Q: A tyrosine at the end of a helix marks this site on a DDE-type integrase/transposase/recombinase from Sulfobacillus thermosulfidooxidans.

The target is: MRGARPVRRGEAGKSHDDVLSLTLLYIAGEDRFLYLQAIIDVCDRMIIAYHMGLHCQATDVVRTLKHAVIQRQSEWQTPPVLRTDNGPQFIAEAFETACATYGLEHERIPVATPNKNAFIESWHAQLERECLTQEFATYGEAYAAITRWIAFYNQDRLHGSLEFWSPATMRKRVAGGQATWMPVRV

The starting antibody Fv is: VH: QVQLVQSGAEVKKPGASVKVSCKASGYNFTSHIMNWVRQATGQGLEWMGGMDPESGLAGYAQKFQGRVTMTTNTAISTAYMELSSLRSEDTAVYYCVRLSVIKRGGRYFRALGPWGQGTLVTVSS VL: QSVLTQPPSASGTPGQRVTISCSGSSSNIGGREVSWYQQLPGTAPKLLIYSNNNRPSGVPDRFSGSKSGTSASLAIGGLQSEDEADYYCAAGPGFGPFDIVFGGGTRLTVL

Structure prediction before any mutation:
Amino acid sequence: MRGARPVRRGEAGKSHDDVLSLTLLYIAGEDRFLYLQAIIDVCDRMIIAYHMGLHCQATDVVRTLKHAVIQRQSEWQTPPVLRTDNGPQFIAEAFETACATYGLEHERIPVATPNKNAFIESWHAQLERECLTQEFATYGEAYAAITRWIAFYNQDRLHGSLEFWSPATMRKRVAGGQATWMPVRV
Amino acid sequence: QVQLVQSGAEVKKPGASVKVSCKASGYNFTSHIMNWVRQATGQGLEWMGGMDPESGLAGYAQKFQGRVTMTTNTAISTAYMELSSLRSEDTAVYYCVRLSVIKRGGRYFRALGPWGQGTLVTVSS
Amino acid sequence: QSVLTQPPSASGTPGQRVTISCSGSSSNIGGREVSWYQQLPGTAPKLLIYSNNNRPSGVPDRFSGSKSGTSASLAIGGLQSEDEADYYCAAGPGFGPFDIVFGGGTRLTVL
């Protein structure tokens, strides 16, 4: 079960909500898994921070969290909410301490409620349909493909929820006064 | 038990720089932000800034922006505060202090402590 | 940085109750957690109250804190001679882990 959330984002000091996603990818040519951890802003749909590696430990998710803070802390008007599932890395004391240190409210979703994870399920489906379309022979090939797809996703991928703009373009339009954020229902 | 032990007193001339060290023990150094707070003689406490030893993220009070640098050496669990272009009004006791997370009733709270013993820096011509 | 206002001094006799005020604004006390620090003469500050009204382990229950709107208060009941110290309120950190502001401090004298 990956994380999901009810989320709202507003330019007038409303809460900022994020989802931390974990994706496992089997690398058939090397008989092992790649672990992708991504923090996604549900309002602007941007992947704020991510980490890929051969492990998924609390220290890995803490580092990803801190990268997201570096990217976004200047924009926060109210304490943001980070939603996760109940994976062992998200119940670890180190992760809870990091959330508290950085003023992030940590919200965990009850186990076995995938129908309440619609946003994260949609995101995973986009990843699987658009990036993970084939078997990868090596970790390096998967890493390169995912890196390129994340860049595409943030910069160029159009989202109906963003009036068919990409996350990066919509953020520029709002910053320039050409658009406003819409309430996000999860 | 958590301890913060600071370097000894220093005397500096105006225009010089000072670098105060703070050696931590009794906890995972990279799991907590280290803060620096100063206190001029007979005056109150003044937050100077803080720094996350793992990510390198730092935040400085506006008054010190451009004159203060906070760094760490994680291999020896030591935090440093460097203040440049010293003036006589920089004469103070400088404290390192950990941003602690206190768990109570399933919730997590932030507070400053424990504090180092303080380092007197005297700036005189 | 010190936008929190405390009375510069307070006094009481042993056994009395003393309160120390801390006034701020919506940008600090109004939106952030308040903590209190005790500084005995010649020593580093010590955490006395966190998150408005919580006592860390080892702090006697005669110390209590409160917050209302943009103001906070520290109360010391059953005043003792060892309570003679400087007391500082603080607000923060902010939304991230930084931006802590202190009050100017209150010198408590036990008569």

How do they meet?

A: Every structure and binding effect here is computed rather than measured. Numbering runs sequentially along each chain; H: and L: mark the antibody's heavy and light chains, and target residues have no prefix. CDR-H2 faces that tyrosine, Tyr102, and nearby Lys66. CDR-H3 lies along the helix leading to Tyr102, and CDR-L3 reaches the loop around Pro79.

Q: What comes of changing H: tyrosine 108 to histidine and L: phenylalanine 95 to histidine?

A: Predicted affinity holds steady, so the start remains the running best. In CDR-H3, H:His108 keeps the tyrosine's contact with Glu96 and Ala100 and hydrogen-bonds to Glu93. In CDR-L3, L:His95 keeps Pro79 but trades Trp76 and Thr78 for a hydrogen bond to the Gln77 backbone. Polar gains may offset lost packing.

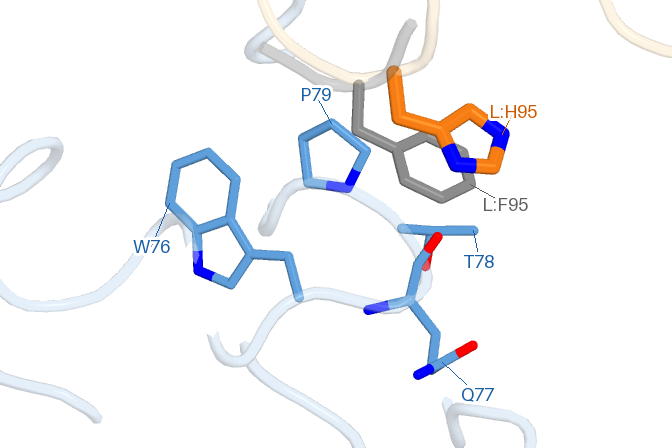
L: phenylalanine 95 to histidine beside Trp76 to Pro79, with the old side chain gray, the new orange and the target blue. Throughout, dashed lines are the polar contacts of just the one model drawn; some don't hold up in repeat predictions, and the text doesn't count them.

Q: And H: arginine 110 to phenylalanine with L: phenylalanine 95 to tyrosine?

A: This design ranks far worse, with no reliable placement on the target. H:Arg110 in CDR-H3 hydrogen-bonds to the Thr101 backbone, which a phenylalanine side chain cannot do. The hydroxyl added at L:95 could also contribute.

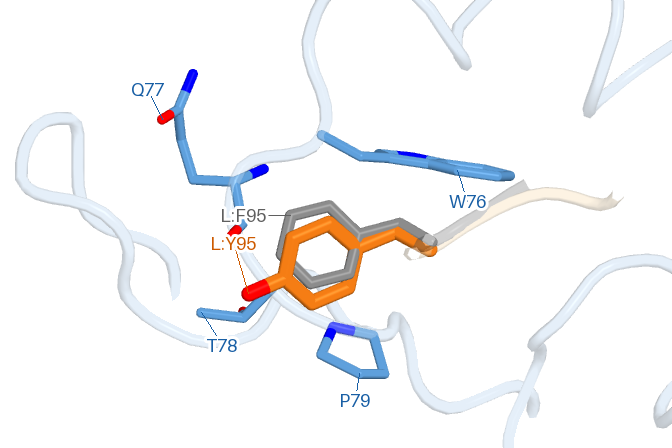
L: phenylalanine 95 to tyrosine, laid onto the earlier pose beside Trp76 to Pro79.

Q: What about H: isoleucine 33 to tryptophan and H: serine 55 to glutamine?

A: Predicted affinity falls sharply, and the binding pose becomes uncertain. H:Ile33 in CDR-H1 rests on Thr101, and H:Ser55 in CDR-H2 on Lys66. Both replacements are larger, so crowding is plausible at either position.

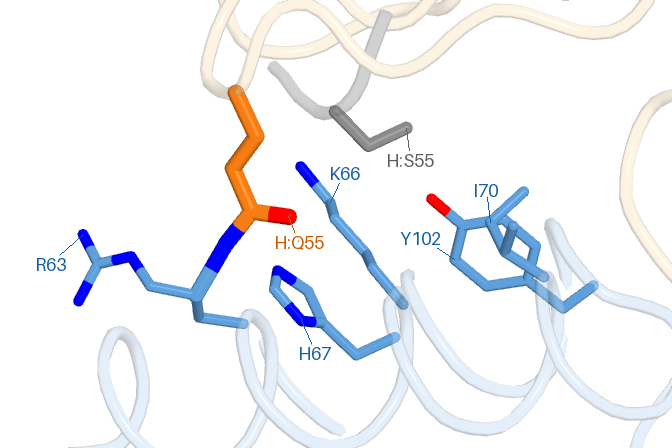
H: serine 55 to glutamine near Lys66, Ile70 and Tyr102.

Q: Suppose we change H: glutamate 54 to aspartate and H: leucine 99 to glutamine?

A: The design ranks about level and is not kept. Though shorter, H:Asp54 in CDR-H2 preserves the salt bridges to Arg63 and Lys66. H:99 in CDR-H3 only grazes Thr101 either way.

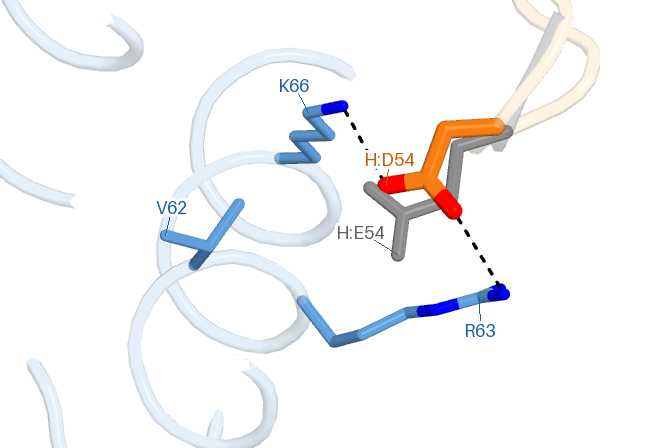
H: glutamate 54 to aspartate beside Arg63 and Lys66.

Q: How does H: glutamate 54 to valine fare with H: arginine 110 to glutamine?

A: The pair is predicted to diminish binding greatly, leaving no dependable pose. Valine cannot form salt bridges with Arg63 and Lys66, and glutamine may be too short to reach the Thr101 backbone as arginine does.

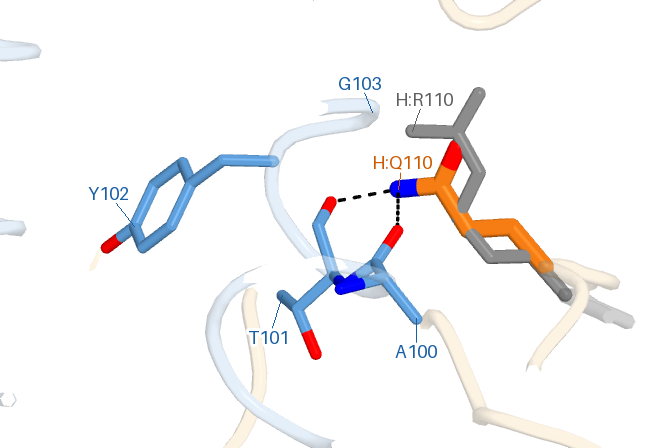
H: arginine 110 to glutamine near Ala100, Thr101 and Tyr102.

Q: What happens with H: valine 101 to serine and H: tyrosine 108 to leucine?

A: Predicted affinity falls steeply, and no convincing complex emerges. H:Val101 in CDR-H3 covers Thr97, Ala100 and Thr101, while H:Tyr108 lies against Glu96 and Ala100. Losing the valine's nonpolar surface, the flat ring or both probably loosens the fit along this helix.

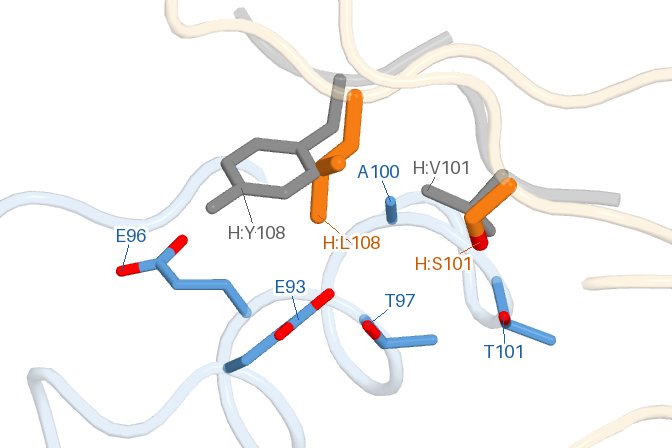
H: valine 101 to serine and H: tyrosine 108 to leucine beside Glu96, Thr97, Ala100 and Thr101.

Q: And H: aspartate 52 to asparagine with H: leucine 57 to valine?

A: This ranks much worse, and its placement is unresolved. In CDR-H2, H:Asp52 forms a salt bridge with Lys66 and a hydrogen bond with Tyr102, which H:Leu57 also touches. Asparagine removes the charge and valine shortens the reach; either could matter.

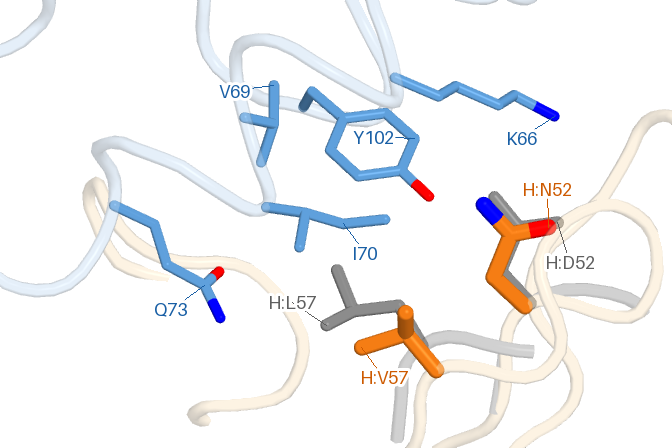
H: aspartate 52 to asparagine and H: leucine 57 to valine, laid onto the earlier pose near Lys66 and Tyr102.

Q: What about H: isoleucine 33 to valine and L: glycine 96 to asparagine?

A: Predicted affinity is essentially unchanged, so the start stays the running best. The smaller H:Val33 only brushes Thr101. In CDR-L3, L:Asn96 swaps glycine's faint contact with Thr101 and Tyr102 for equally faint contact with Gln73.

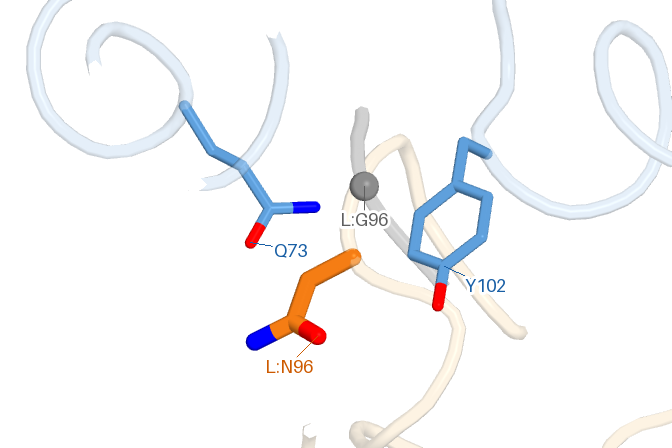
L: glycine 96 to asparagine near Gln73 and Tyr102.

Q: How about H: glutamate 54 to aspartate with L: proline 97 to serine?

A: Predicted affinity rises, making this the running best. H:Asp54 keeps its salt bridges and lies against Lys66. L:Ser97 gives up proline's packing on Thr101 and Tyr102, but neighboring L:Gly96 gains a backbone-to-backbone hydrogen bond with Tyr102. L:Phe95 also reaches Gly103, and H:Ile33 reaches Tyr102. Removing the rigid proline may let CDR-L3 settle differently, though neither change is tested alone.

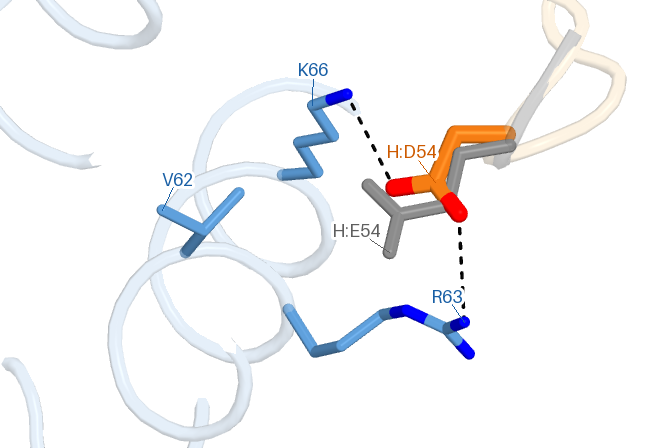
H: glutamate 54 to aspartate with Val62, Arg63 and Lys66.

Q: From there, what do L: glycine 96 to phenylalanine and L: serine 97 to glycine do?

A: The ranking barely moves, and neither is kept. L:Phe96 retains the backbone bond and adds packing on Val69, Gln73 and Trp76, while L:Gly97 skims Thr101 and Tyr102. Lost contacts, including H:Ile33 with Tyr102 and H:Leu57 with Ile70, may cancel the gain.

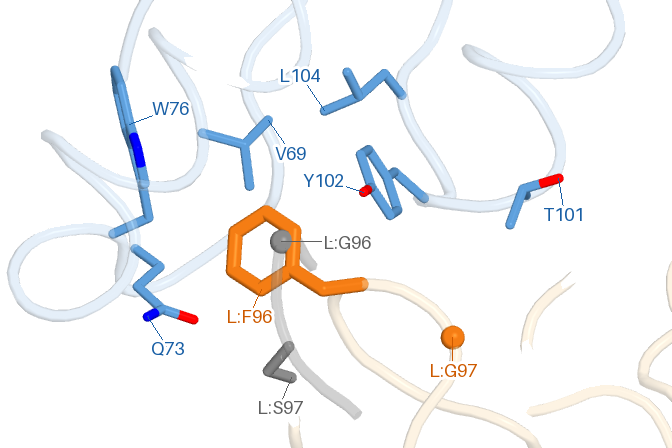
L: glycine 96 to phenylalanine and L: serine 97 to glycine near Val69, Gln73, Trp76 and Tyr102.

Q: And H: leucine 57 to methionine with H: alanine 58 to threonine?

A: Together they are predicted to boost binding, and both enter the running best. In the preceding running best, H:Leu57 touches Ile70 and Gln73; H:Met57 instead spans Ile70 and Tyr102. Its flexible, nonpolar chain may fit better between the helices. H:58 makes no lasting target contact either way, but could act indirectly.

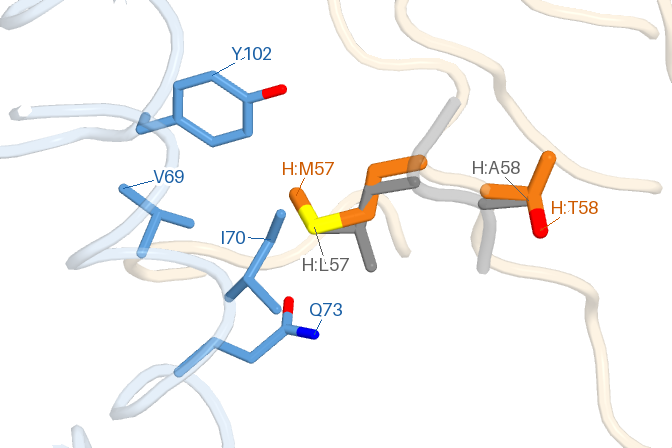
H: leucine 57 to methionine and H: alanine 58 to threonine near Ile70, Gln73 and Tyr102.

Q: On this background, what about L: glycine 96 to phenylalanine and L: serine 97 to glycine?

A: Here predicted affinity falls sharply. L:Phe96 again reaches Val69, Gln73 and Trp76, and L:Gly97 gains a backbone hydrogen bond with Thr101. However, H:Ile33 loses Tyr102, and L:Phe95 loses Pro80 and Gly103. H:Met57 now also touches Val69 and Gln73, so it may compete with the new ring for space.

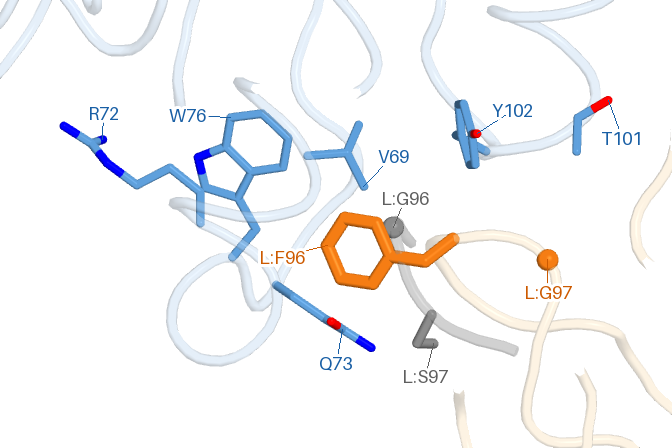
L: glycine 96 to phenylalanine and L: serine 97 to glycine near Val69, Gln73, Trp76 and Thr101.

Q: What follows from H: asparagine 28 to threonine and H: serine 55 to valine?

A: The design ranks about the same, leaving the running best in place. H:28 in CDR-H1 stays off the interface. H:Val55 turns serine's glancing contacts into packing on Lys66 and Ile70, and H:Asp54 regains a salt bridge with Arg63, without a clear predicted benefit.

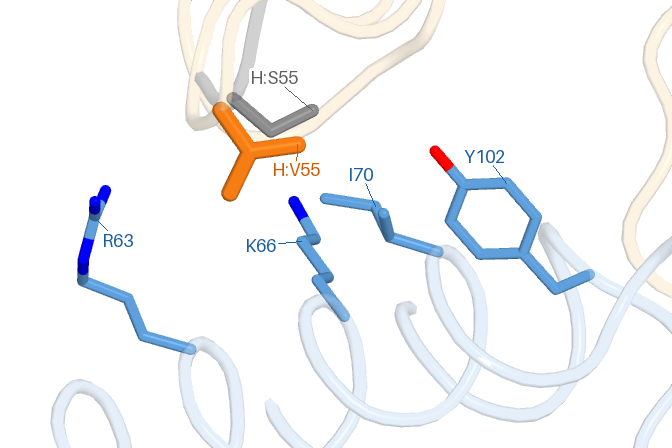
H: serine 55 to valine beside Lys66 and Ile70.

Q: And H: glycine 113 to alanine with L: glycine 96 to phenylalanine?

A: These changes are predicted to diminish binding substantially. H:113 in CDR-H3 has no stable target contact before or after. L:Phe96 keeps the backbone bond and nestles among Val69, Trp76, Pro80, Tyr102 and Leu104, while L:Phe95 loses Gln77. The contacts alone do not explain the drop.

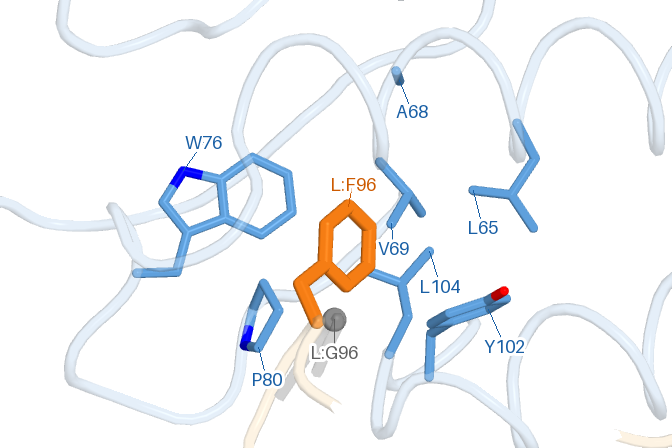
L: glycine 96 to phenylalanine among Val69, Trp76, Pro80, Tyr102 and Leu104.

Q: What about H: serine 55 to valine with L: phenylalanine 95 to proline?

A: Predicted affinity stays level, and the pair is not adopted. H:Val55 again meets Lys66 and Ile70. L:Pro95 keeps Thr78 and Pro79 and picks up Trp76, but loses Gln77, Pro80 and Gly103. This loop apparently accepts a smaller ring.

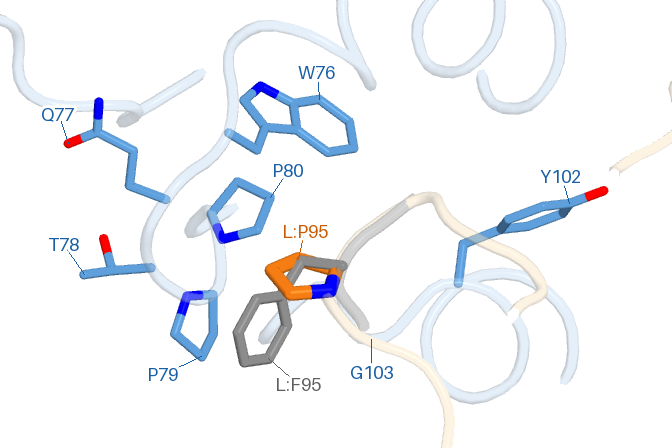
L: phenylalanine 95 to proline beside Trp76 to Pro80.

Q: And H: phenylalanine 109 to histidine with L: glycine 96 to phenylalanine?

A: It ranks far worse. Neither residue at H:109 in CDR-H3 engages the target steadily. L:Phe96 again adds packing around Val69, Trp76 and Leu104, and H:Met57 picks up Val69 and Gln73. Every design combining L:Phe96 with H:Met57 and H:Thr58 fares poorly, suggesting incompatibility, although another change always accompanies the ring.

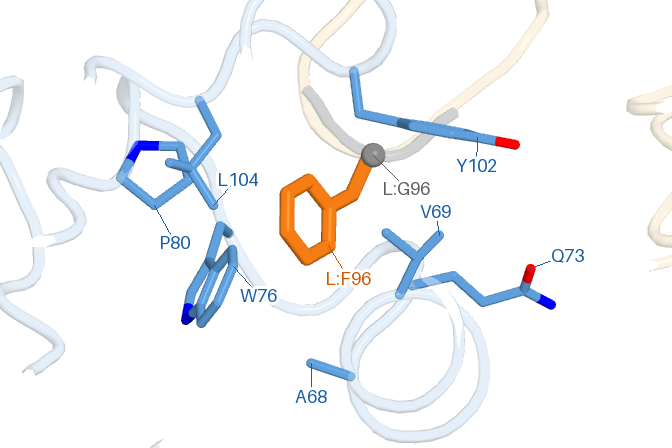
L: glycine 96 to phenylalanine near Val69, Gln73, Trp76 and Leu104.

Q: Which design is best overall?

A: The one carrying H:Asp54, H:Met57, H:Thr58 and L:Ser97. It ranks better than the start, with moderate confidence in its predicted interface.

Its sequence is: VH: QVQLVQSGAEVKKPGASVKVSCKASGYNFTSHIMNWVRQATGQGLEWMGGMDPDSGMTGYAQKFQGRVTMTTNTAISTAYMELSSLRSEDTAVYYCVRLSVIKRGGRYFRALGPWGQGTLVTVSS VL: QSVLTQPPSASGTPGQRVTISCSGSSSNIGGREVSWYQQLPGTAPKLLIYSNNNRPSGVPDRFSGSKSGTSASLAIGGLQSEDEADYYCAAGPGFGSFDIVFGGGTRLTVL

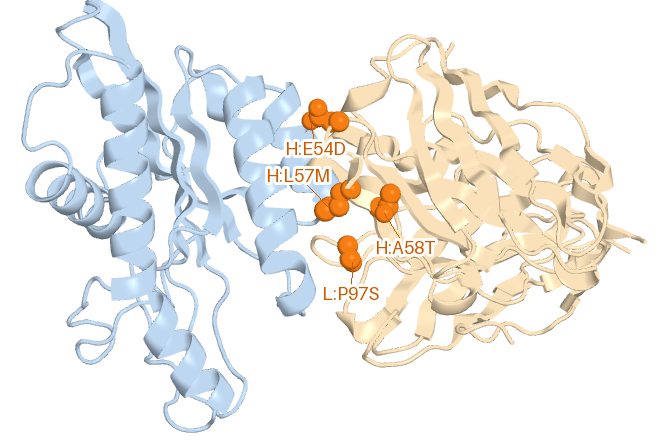
The final complex, with the target pale blue, the binder pale orange and side chains differing from the start as orange spheres.

Q: What does this target want from a binder?

A: The predictions favor acidic side chains at H:52 and H:54 facing Lys66, and a flexible nonpolar one at H:57 across Ile70 and Tyr102. Along the Tyr102 helix, they favor compact hydrophobic residues at H:33 and H:101, a flat ring at H:108, and arginine at H:110 to reach the Thr101 backbone. In CDR-L3, they favor a ring at L:95 against Pro79, and glycine at L:96 followed by serine, allowing a backbone bond to Tyr102.

Because changes come in pairs, the cautions are inferences. Avoid neutralizing the acids, replacing H:Arg110, stripping packing from H:101 and H:108, enlarging H:33 and H:55 together, or placing phenylalanine at L:96 alongside H:Met57 and H:Thr58.